Client: The target is a TonB C-terminal domain-containing protein from Phaeodactylibacter: MFIKALSVLALIFTCNALSAQALETERTAEPVTKIVDEMPRFYSYECESIMNEDKRKQCTDKAMLETVYKNITYPPKAKKDGIEGTVVISFMIDMDGMTSDFRVTRSLREDVDQEALRVVRDKLVEWEPGKQKGMPVNTQFNMPVRFRLN

The starting nanobody, numbered sequentially along its chain, is: QVKLEESGGGSVQTGGSLRLTCAASGRTFLIKSMGWFRQAPGKEREFVSGINMIDGSTGYADSVKGRFTISRDNAKNTVDLQMNSLKPEDTAIYYCAAGMVDSGYDKEEFMRYWGQGTQVTVSS

Modelled complex:
């Protein structure tokens, strides 16, 4: 039903010559990013047995954060210089849950940026993909990494 | 990625039995459904049997109901197809498939990962 029915409906809409109405609707309501029903989720084996969906999400989010912060090494020069703040790493998670296309989208300083990038790229490796209408889709993920000195 | 490896294929006489096994490895946490499809010479590939890896519910094509049984072992990440009372029309290449949607195991479009296939030949 879903893909084949949606494909037929999409073909009907895309083949129709109601271009002015369809274009106006898409232009006024078009999102900057694709809307997905379920965002990607970091996989944690320890969270698998939790039946309640909200509690399982809390478990996996906690596991994700613990994985990042136990693997961060505060760069010695940044620590000496008192550099604090948040670095944001953006990356793609594809339909197979594979990560790629890592970028620093909020920079603090090169040494802390590179440490955040290293940990996110190398330690956050197992993902369930985002889903739209039950089907996996490519999704952009933004990971904030905080550097704080006591 | 997920890798699927079939085993247990071969030749058997009409009325015989075979057991196919599919072993999944790699990122197996992605798998929500598994199943078997088959393709006879000159025909389109068709659904044989599938299993929801979350709740264990199963499905069968009408042509195999009562003769074939699908089962899973989540600890080993395997799915077996016990094939009894085999007929010449069961002769085909049997493919293991796995998908990320637990309820769509009878639909090829929901099966993202596929094995290489194993030949089953049933002689009269």
């Amino acid at each position: 039903m879903f893909i084949k029915a949606l494909s037929v409906l999409a073909l009907i809409f895309t083949c129709n010559a109601l271009s002015a109405q369809a274009l106006e609707t898409e232009r006024t309501a078009e999102p900057v990013t694709k809307i997905v029903d379920e965002m990607p989720r970091f996989y944690s084996y320890e969270c698998e047995s939790i039946m309640n969906e909200d509690k399982r999400k809390q478990c996996t989010d906690k596991a994700m954060l613990e994985t990042v912060y136990k693997n961060i090494t505060y760069p010695p020069k940044a620590k000496k210089d008192g550099i604090e703040g948040t670095v944001v790493i953006s990356f793609m998670i594809d339909m197979d849950g594979m990560t790629s296309d890592f970028r620093v989208t909020r920079s603090l300083r090169e040494d802390v940026d590179q440490e955040a990038l290293r940990v996110v790229r190398d330690k956050l490796v197992e993902w369930e993909p985002g889903k739209q209408k039950g089907m996996p889709v490519n999704t952009q993920f933004n990971m904030p990494v905080r550097f704080r000195l006591n | 990625q997920v890798k699927l490896e079939e085993s247990g294929g071969g030749s058997v006489q009409t009325g015989g039995s075979l057991r196919l096994t599919c072993a999944a490895s790699g990122r197996t946490f992605l798998i929500k459904s598994m199943g078997w499809f088959r393709q006879a010479p000159g025909k389109e590939r068709e659904f044989v049997s599938g299993i929801n890896m979350i709740d264990g519910s199963t499905g069968y094509a009408d042509s195999v109901k009562g003769r074939f049984t699908i089962s899973r072992d989540n600890a080993k990440n395997t799915v077996d197809l016990q094939m009894n009372s085999l007929k010449p029309e069961d002769t085909a290449i049997y493919y293991c498939a796995a998908g990320m949607v637990d309820s769509g195991y009878d639909k090829e479009e929901f099966m993202r990962y596929w094995g290489q296939g194993t030949q089953v030949t049933v002689s009269s």

Consultant: All structures and binding effects here are computed predictions, not measurements.

Client: In the binder, Leu30 of CDR1 grazes the target's Asp96 and Trp127 to Pro129, and Phe110 of CDR3 rests on its Met135. Tell me if Leu30→His with Phe110→Ile compromises binding.

Consultant: Yes, predicted binding is severely compromised. The variant has no reliable placement, so its contacts are unknown. Losing an aromatic face against methionine may matter, but the histidine could equally be responsible. The starting sequence remains the working design.

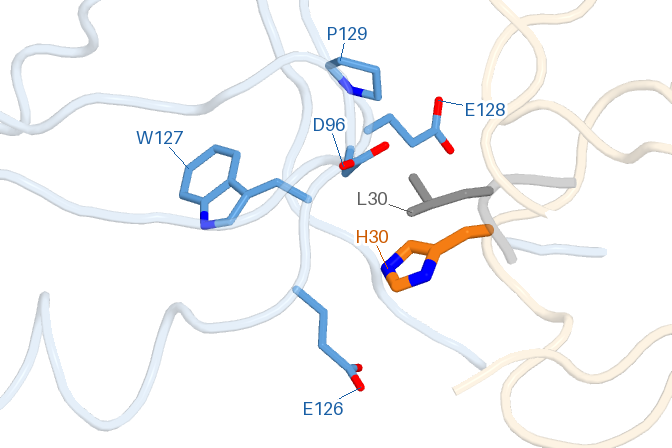
Leu30→His beside the target's Asp96 and Glu126 to Pro129, with the old side chain gray, the new one orange and target residues blue. Each close-up shows one of several predicted models, with close polar atoms joined by dashes; the text goes by what most predictions agree on, which may be fewer bonds.

Client: The binder's Tyr113, in CDR3, hydrogen-bonds to the target's Asp96. Does Tyr113→Asn, paired with Leu30→Ile, improve on the working design?

Consultant: No, it is predicted to be a big step backward, with no dependable pose. Asparagine can donate hydrogen bonds but may be too short to reach Asp96. Isoleucine's branching near the backbone could also disturb CDR1.

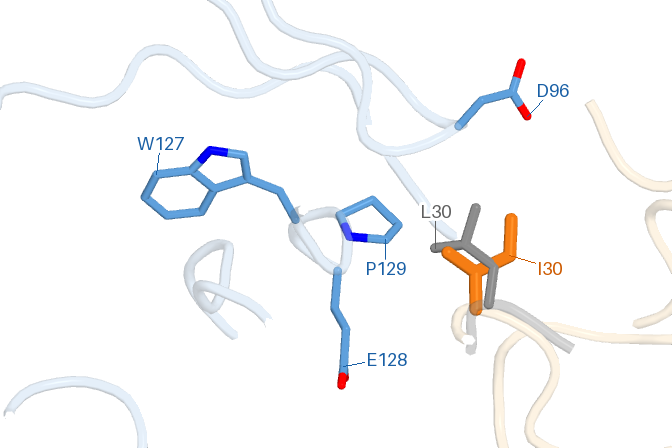
Leu30→Ile with the target's Asp96, Trp127, Glu128 and Pro129.

Client: Arg112 in CDR3 lies against the target's Met95 and forms a salt bridge with Asp96. True or false: Arg112→His with Leu30→Met strengthens binding.

Consultant: False; computed binding gets much weaker, and the arrangement is uncertain. Histidine is shorter and mostly uncharged, so it probably cannot replace the salt bridge, though the methionine's share is unknown.

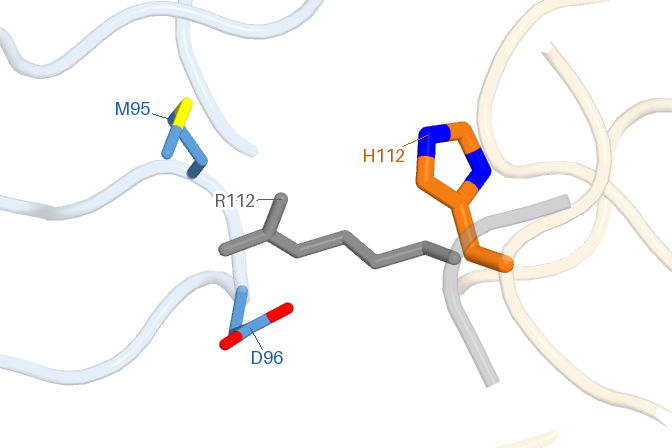
Arg112→His near the target's Met95 and Asp96.

Client: At those same positions, is Leu30→Phe with Arg112→Lys harmful or helpful to the complex?

Consultant: Very harmful in the prediction, again without a credible pose. Lysine keeps the charge, yet that is not enough in this pairing. Arginine's broad, hydrogen-bonding tip may matter, or phenylalanine may crowd position 30.

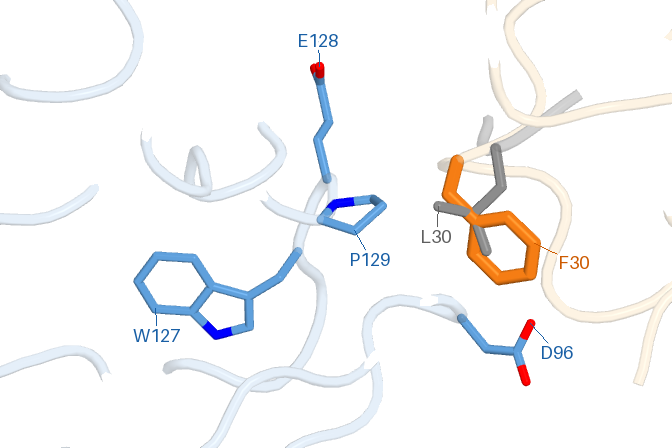
Leu30→Phe with the target's Asp96, Trp127, Glu128 and Pro129.

Client: Lys32 in CDR1 just brushes the target's Glu128, while Met100 in CDR3 sits against its Pro129 and Pro136. With Lys32→His and Met100→Leu, does the binder hold more tightly or more loosely?

Consultant: Far more loosely, as modelled, and its position is unresolved. Branched leuc­ine may fit the prolines less well than flexible methionine, and histidine gives up a positive charge near an acidic residue.

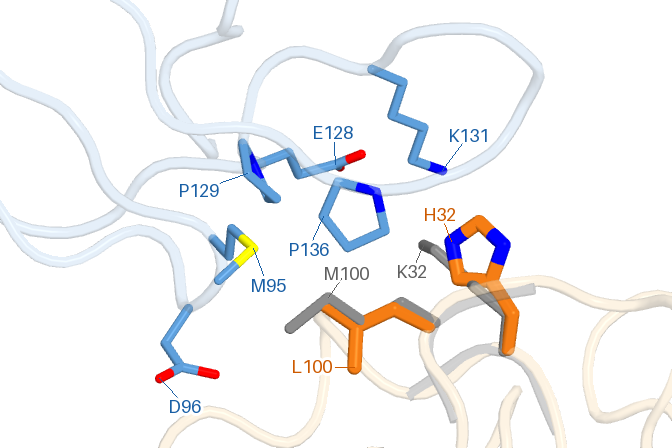
Met100→Leu and Lys32→His laid onto the earlier design's pose, with the target's Glu128, Pro129 and Pro136 among the residues drawn.

Client: Take the proline-facing Met100 and the Asp96 partner Tyr113 together. Choose one label for Met100→Arg with Tyr113→Leu: beneficial, detrimental or neutral.

Consultant: Detrimental, and heavily so in the prediction. No trustworthy geometry emerges. Plausibly, a charge suits the nonpolar prolines poorly, while leucine has no side-chain donor for Asp96.

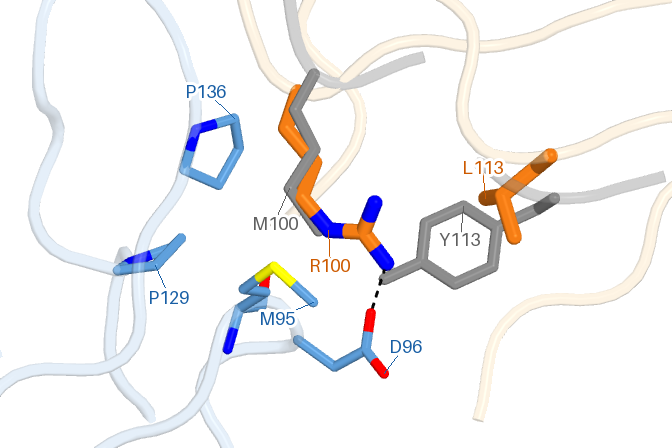
Met100→Arg and Tyr113→Leu with the target's Met95, Asp96, Pro129 and Pro136.

Client: Phe29 in CDR1 nestles against the target's Tyr43, Glu126, Trp127 and Glu128, next to the lightly engaged Leu30. Tell me if Phe29→Thr with Leu30→Arg compromises binding.

Consultant: Yes, expected binding falls sharply, and the binder cannot be placed with confidence. Threonine probably covers little of that partly aromatic patch. Still, every variant replacing Leu30 has fared badly, so that change may contribute.

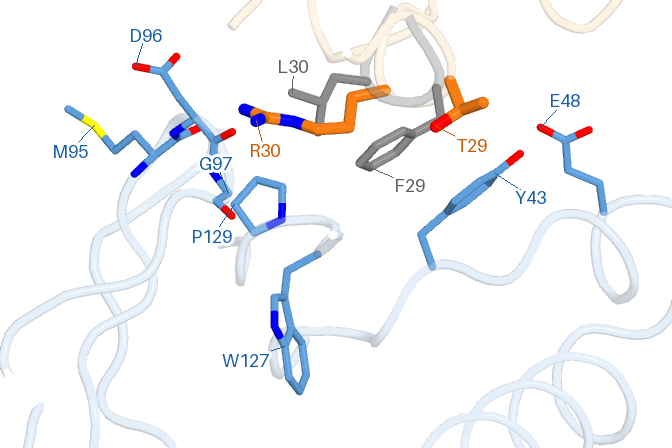
Phe29→Thr and Leu30→Arg laid onto the earlier design's pose, with target residues including Tyr43, Asp96 and Trp127.

Client: Glu109 in CDR3 only skims the target's Met135, much as Lys32 skims Glu128. Is Lys32→Tyr with Glu109→Asp an improvement?

Consultant: No, a predicted step backward, though milder than the earlier ones. The pose is unclear, and such faint original contacts explain little. Losing lysine's charge is one possibility.

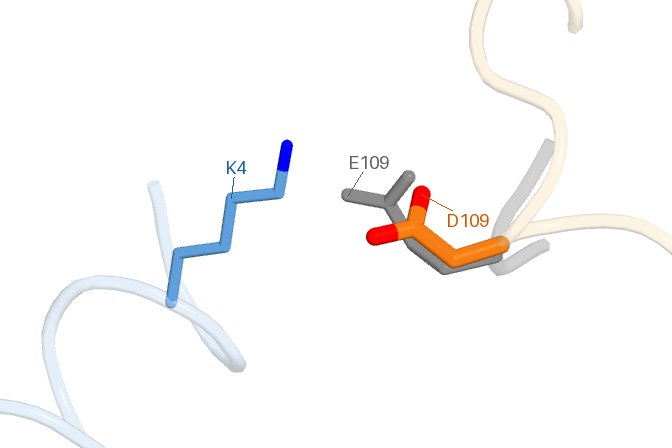
Glu109→Asp laid onto the earlier design's pose, with the target's Lys4.

Client: Arg112 and Tyr113 both engage the target's Asp96. True or false: Arg112→Ser with Tyr113→Trp strengthens binding.

Consultant: False; predicted binding is far weaker, with no settled pose. Serine lacks the charge and reach, and tryptophan lacks the hydroxyl, so both links to Asp96 may be lost.

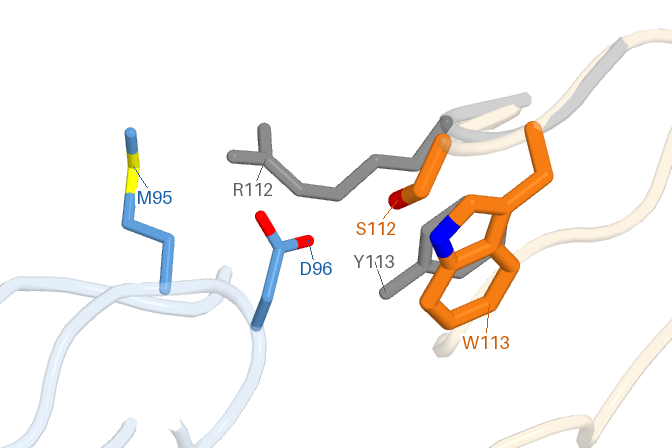
Arg112→Ser and Tyr113→Trp laid onto the earlier design's pose, with the target's Met95 and Asp96.

Client: Phe110 contacts the target's Met135, and Tyr113 its Asp96. Is Phe110→Val with Tyr113→Asn harmful or helpful?

Consultant: Harmful, by the prediction, and the contacts cannot be read reliably. Both shorter side chains may fall short of their partners. The drop is smaller than when Asn113 accompanied Ile30, another hint that position 30 is sensitive.

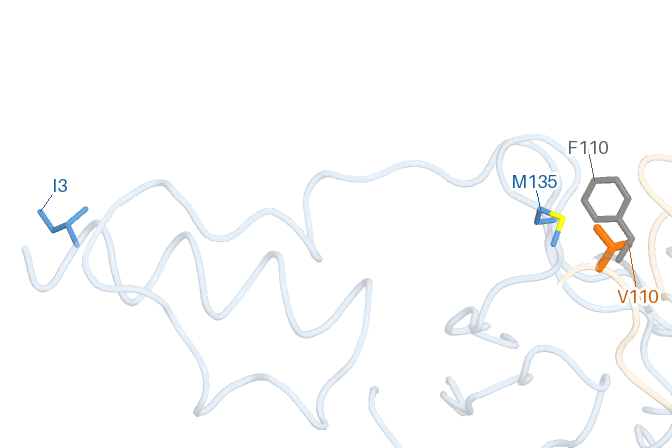
Phe110→Val with the target's Ile3 and Met135.

Client: Neither Ile54 in CDR2 nor Tyr105 in CDR3 has a steady target contact. With Ile54→Arg and Tyr105→Trp, is binding tighter or looser?

Consultant: Tighter than the working design, as predicted, so both changes are carried forward. Arg54 forms a salt bridge with the target's helical Glu48, hydrogen-bonds to its backbone, and lies against Met51 and Arg56, despite the latter's like charge. Trp105 makes no lasting contact.

Elsewhere, the binder's Lys32 also pairs with Glu48 and Leu30 settles against Asp96, while Phe29 loses Glu128. A long cation reaching an acidic site is the likely explanation, although the changes are not separated.

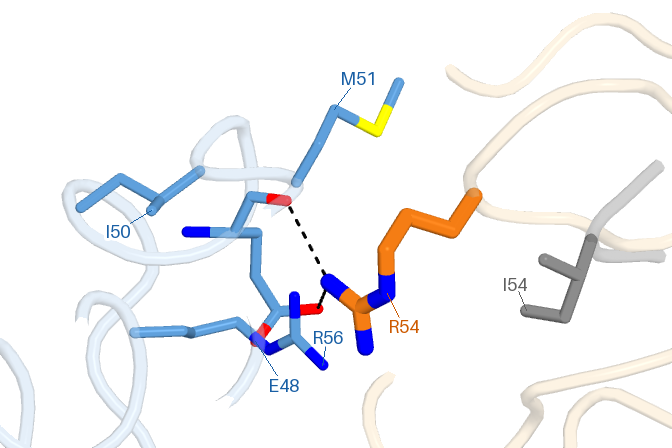
Ile54→Arg with the target's Glu48, Ile50, Met51 and Arg56.

Client: Arg54 now holds Glu48, and Met100 has a backbone hydrogen bond to the target's Lys131 alongside its proline contacts. Label Arg54→Ile with Met100→Gln: beneficial, detrimental or neutral.

Consultant: Detrimental in the prediction. Ile54 has no stable contact, Lys32 loses Glu48, and the binder's Val101 leaves Gly134. Gln100 keeps Lys131 and Pro136 and hydrogen-bonds to Met95's backbone, but gives up Pro129. Arg27 of CDR1 gains a bond to the target's Val125 backbone, and Phe29 regains Glu128. These gains apparently cannot offset the losses, so the working design keeps Arg54 and Met100.

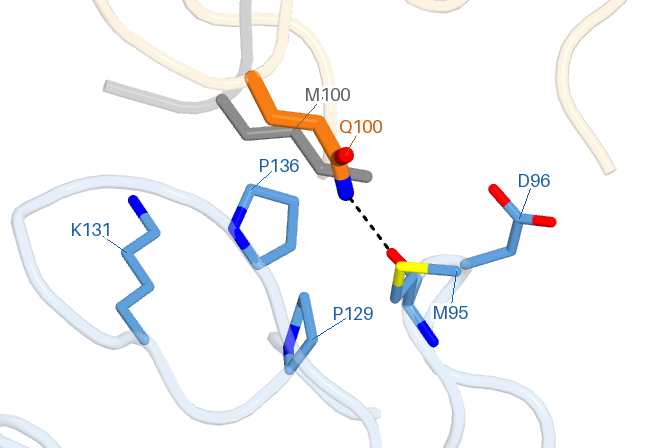
Met100→Gln with the target's Met95, Asp96, Pro129, Lys131 and Pro136.

Client: In CDR3, Val101 touches the target's Gly134, and Gly104 has no consistent partner. Tell me if Val101→Thr with Gly104→Asn compromises binding.

Consultant: It doesn't; it strengthens predicted binding, and both changes join the working design. Thr101 keeps Gly134 and adds Lys131, while Asn104 has no steady contact. The binder's Lys32 now presses against Glu128, and Phe110 reaches Gly134. Threonine, valine's size but more polar, may suit this loop better, or asparagine may restrain CDR3.

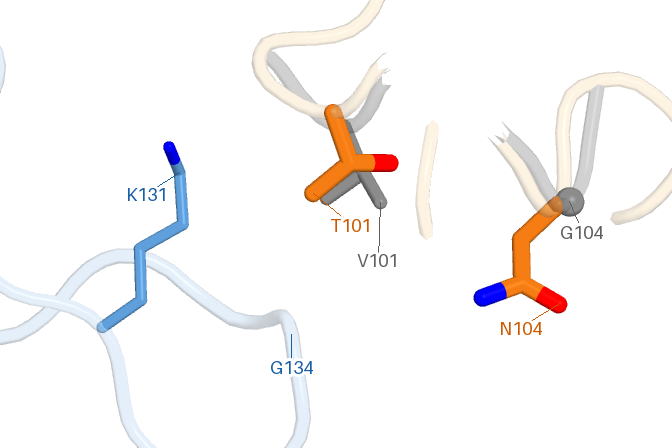
Val101→Thr and Gly104→Asn with the target's Lys131 and Gly134.

Client: Asp55 in CDR2 leans on the target's Met51, and Arg112 still engages Met95 and Asp96. Is Asp55→Asn with Arg112→Asn an improvement?

Consultant: No, a step backward in the model. Asn55 keeps Met51, but Asn112 loses both partners and merely grazes Pro136. The binder's Glu109 moves against Met135. The missing salt bridge and Met95 contact are the likelier cause, consistent with the other Arg112 variants.

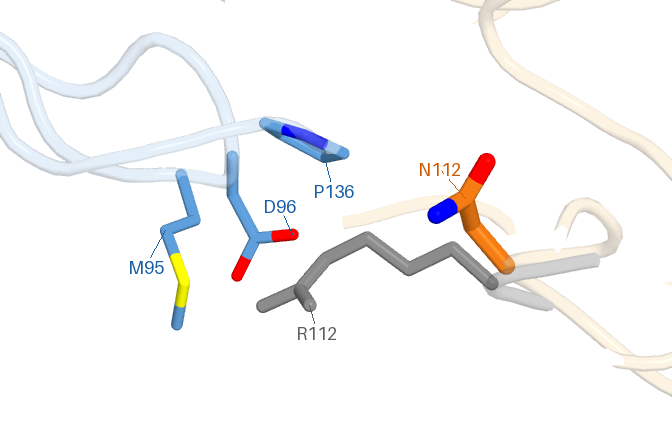
Arg112→Asn with the target's Met95, Asp96 and Pro136.

Client: Met100 still meets both prolines and Lys131, and Tyr113 bonds to Asp96. True or false: Met100→Thr with Tyr113→His strengthens binding.

Consultant: False; computed binding gets weaker. Thr100 retains the backbone bond to Lys131, which needs no particular side chain, but loses the prolines. His113 only brushes Asp96, although Arg112 picks up Pro136. Both replacements seem too short.

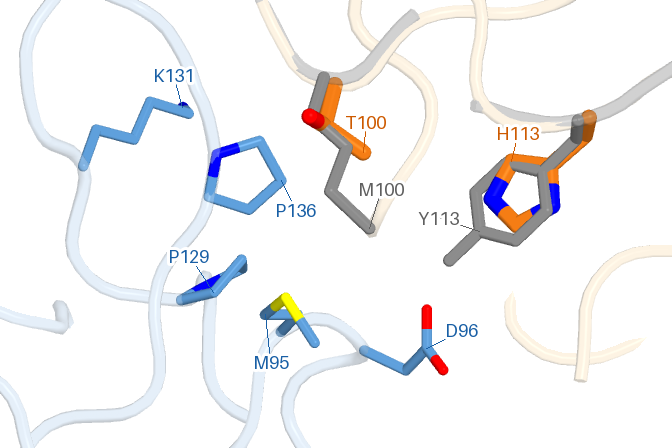
Met100→Thr and Tyr113→His with the target's Met95, Asp96, Pro129, Lys131 and Pro136.

Client: Which design is best overall?

Consultant: The one carrying Ile54→Arg, Val101→Thr, Gly104→Asn and Tyr105→Trp. It is predicted to bind far better than the start, with moderate confidence in its interface.

Its sequence is: QVKLEESGGGSVQTGGSLRLTCAASGRTFLIKSMGWFRQAPGKEREFVSGINMRDGSTGYADSVKGRFTISRDNAKNTVDLQMNSLKPEDTAIYYCAAGMTDSNWDKEEFMRYWGQGTQVTVSS

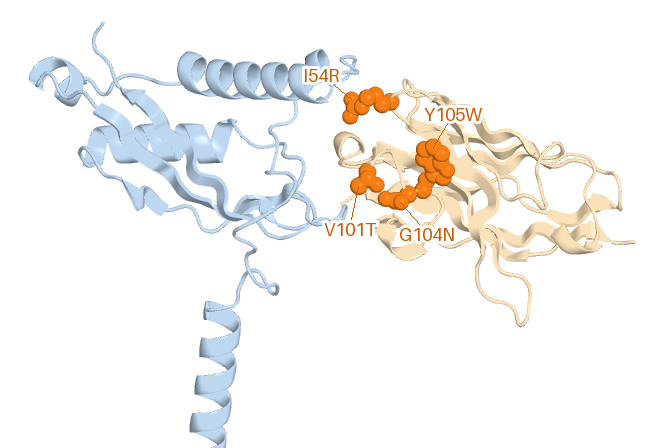
The whole final complex, with the target pale blue, the binder pale orange and side chains that differ from the start as orange spheres.

Client: What does this target want from a binder?

Consultant: The predictions favor long, positive side chains facing its acidic residues: the binder's Arg112 at Asp96, Arg54 at Glu48, and Lys32 at Glu48 and Glu128. Asp96 also takes a hydrogen bond from Tyr113, while Arg27, never varied, bonds to the backbone of Asp96 and Gly97 and rests on Met98.

The nonpolar patches appear to want aromatic or flexible hydrophobic partners: the binder's Phe29 against Tyr43 and Trp127, Met100 against Pro129 and Pro136, and Phe110 against Gly134 and Met135. A small polar threonine at binder position 101 fits beside Lys131 and Gly134.

The predictions argue against shortening those long or aromatic side chains, removing the positive charges, or replacing Leu30, even with a similar residue. Because every change comes paired with another, these preferences remain inferences, and any contribution from Asn104 or Trp105 is unexplained by direct contacts.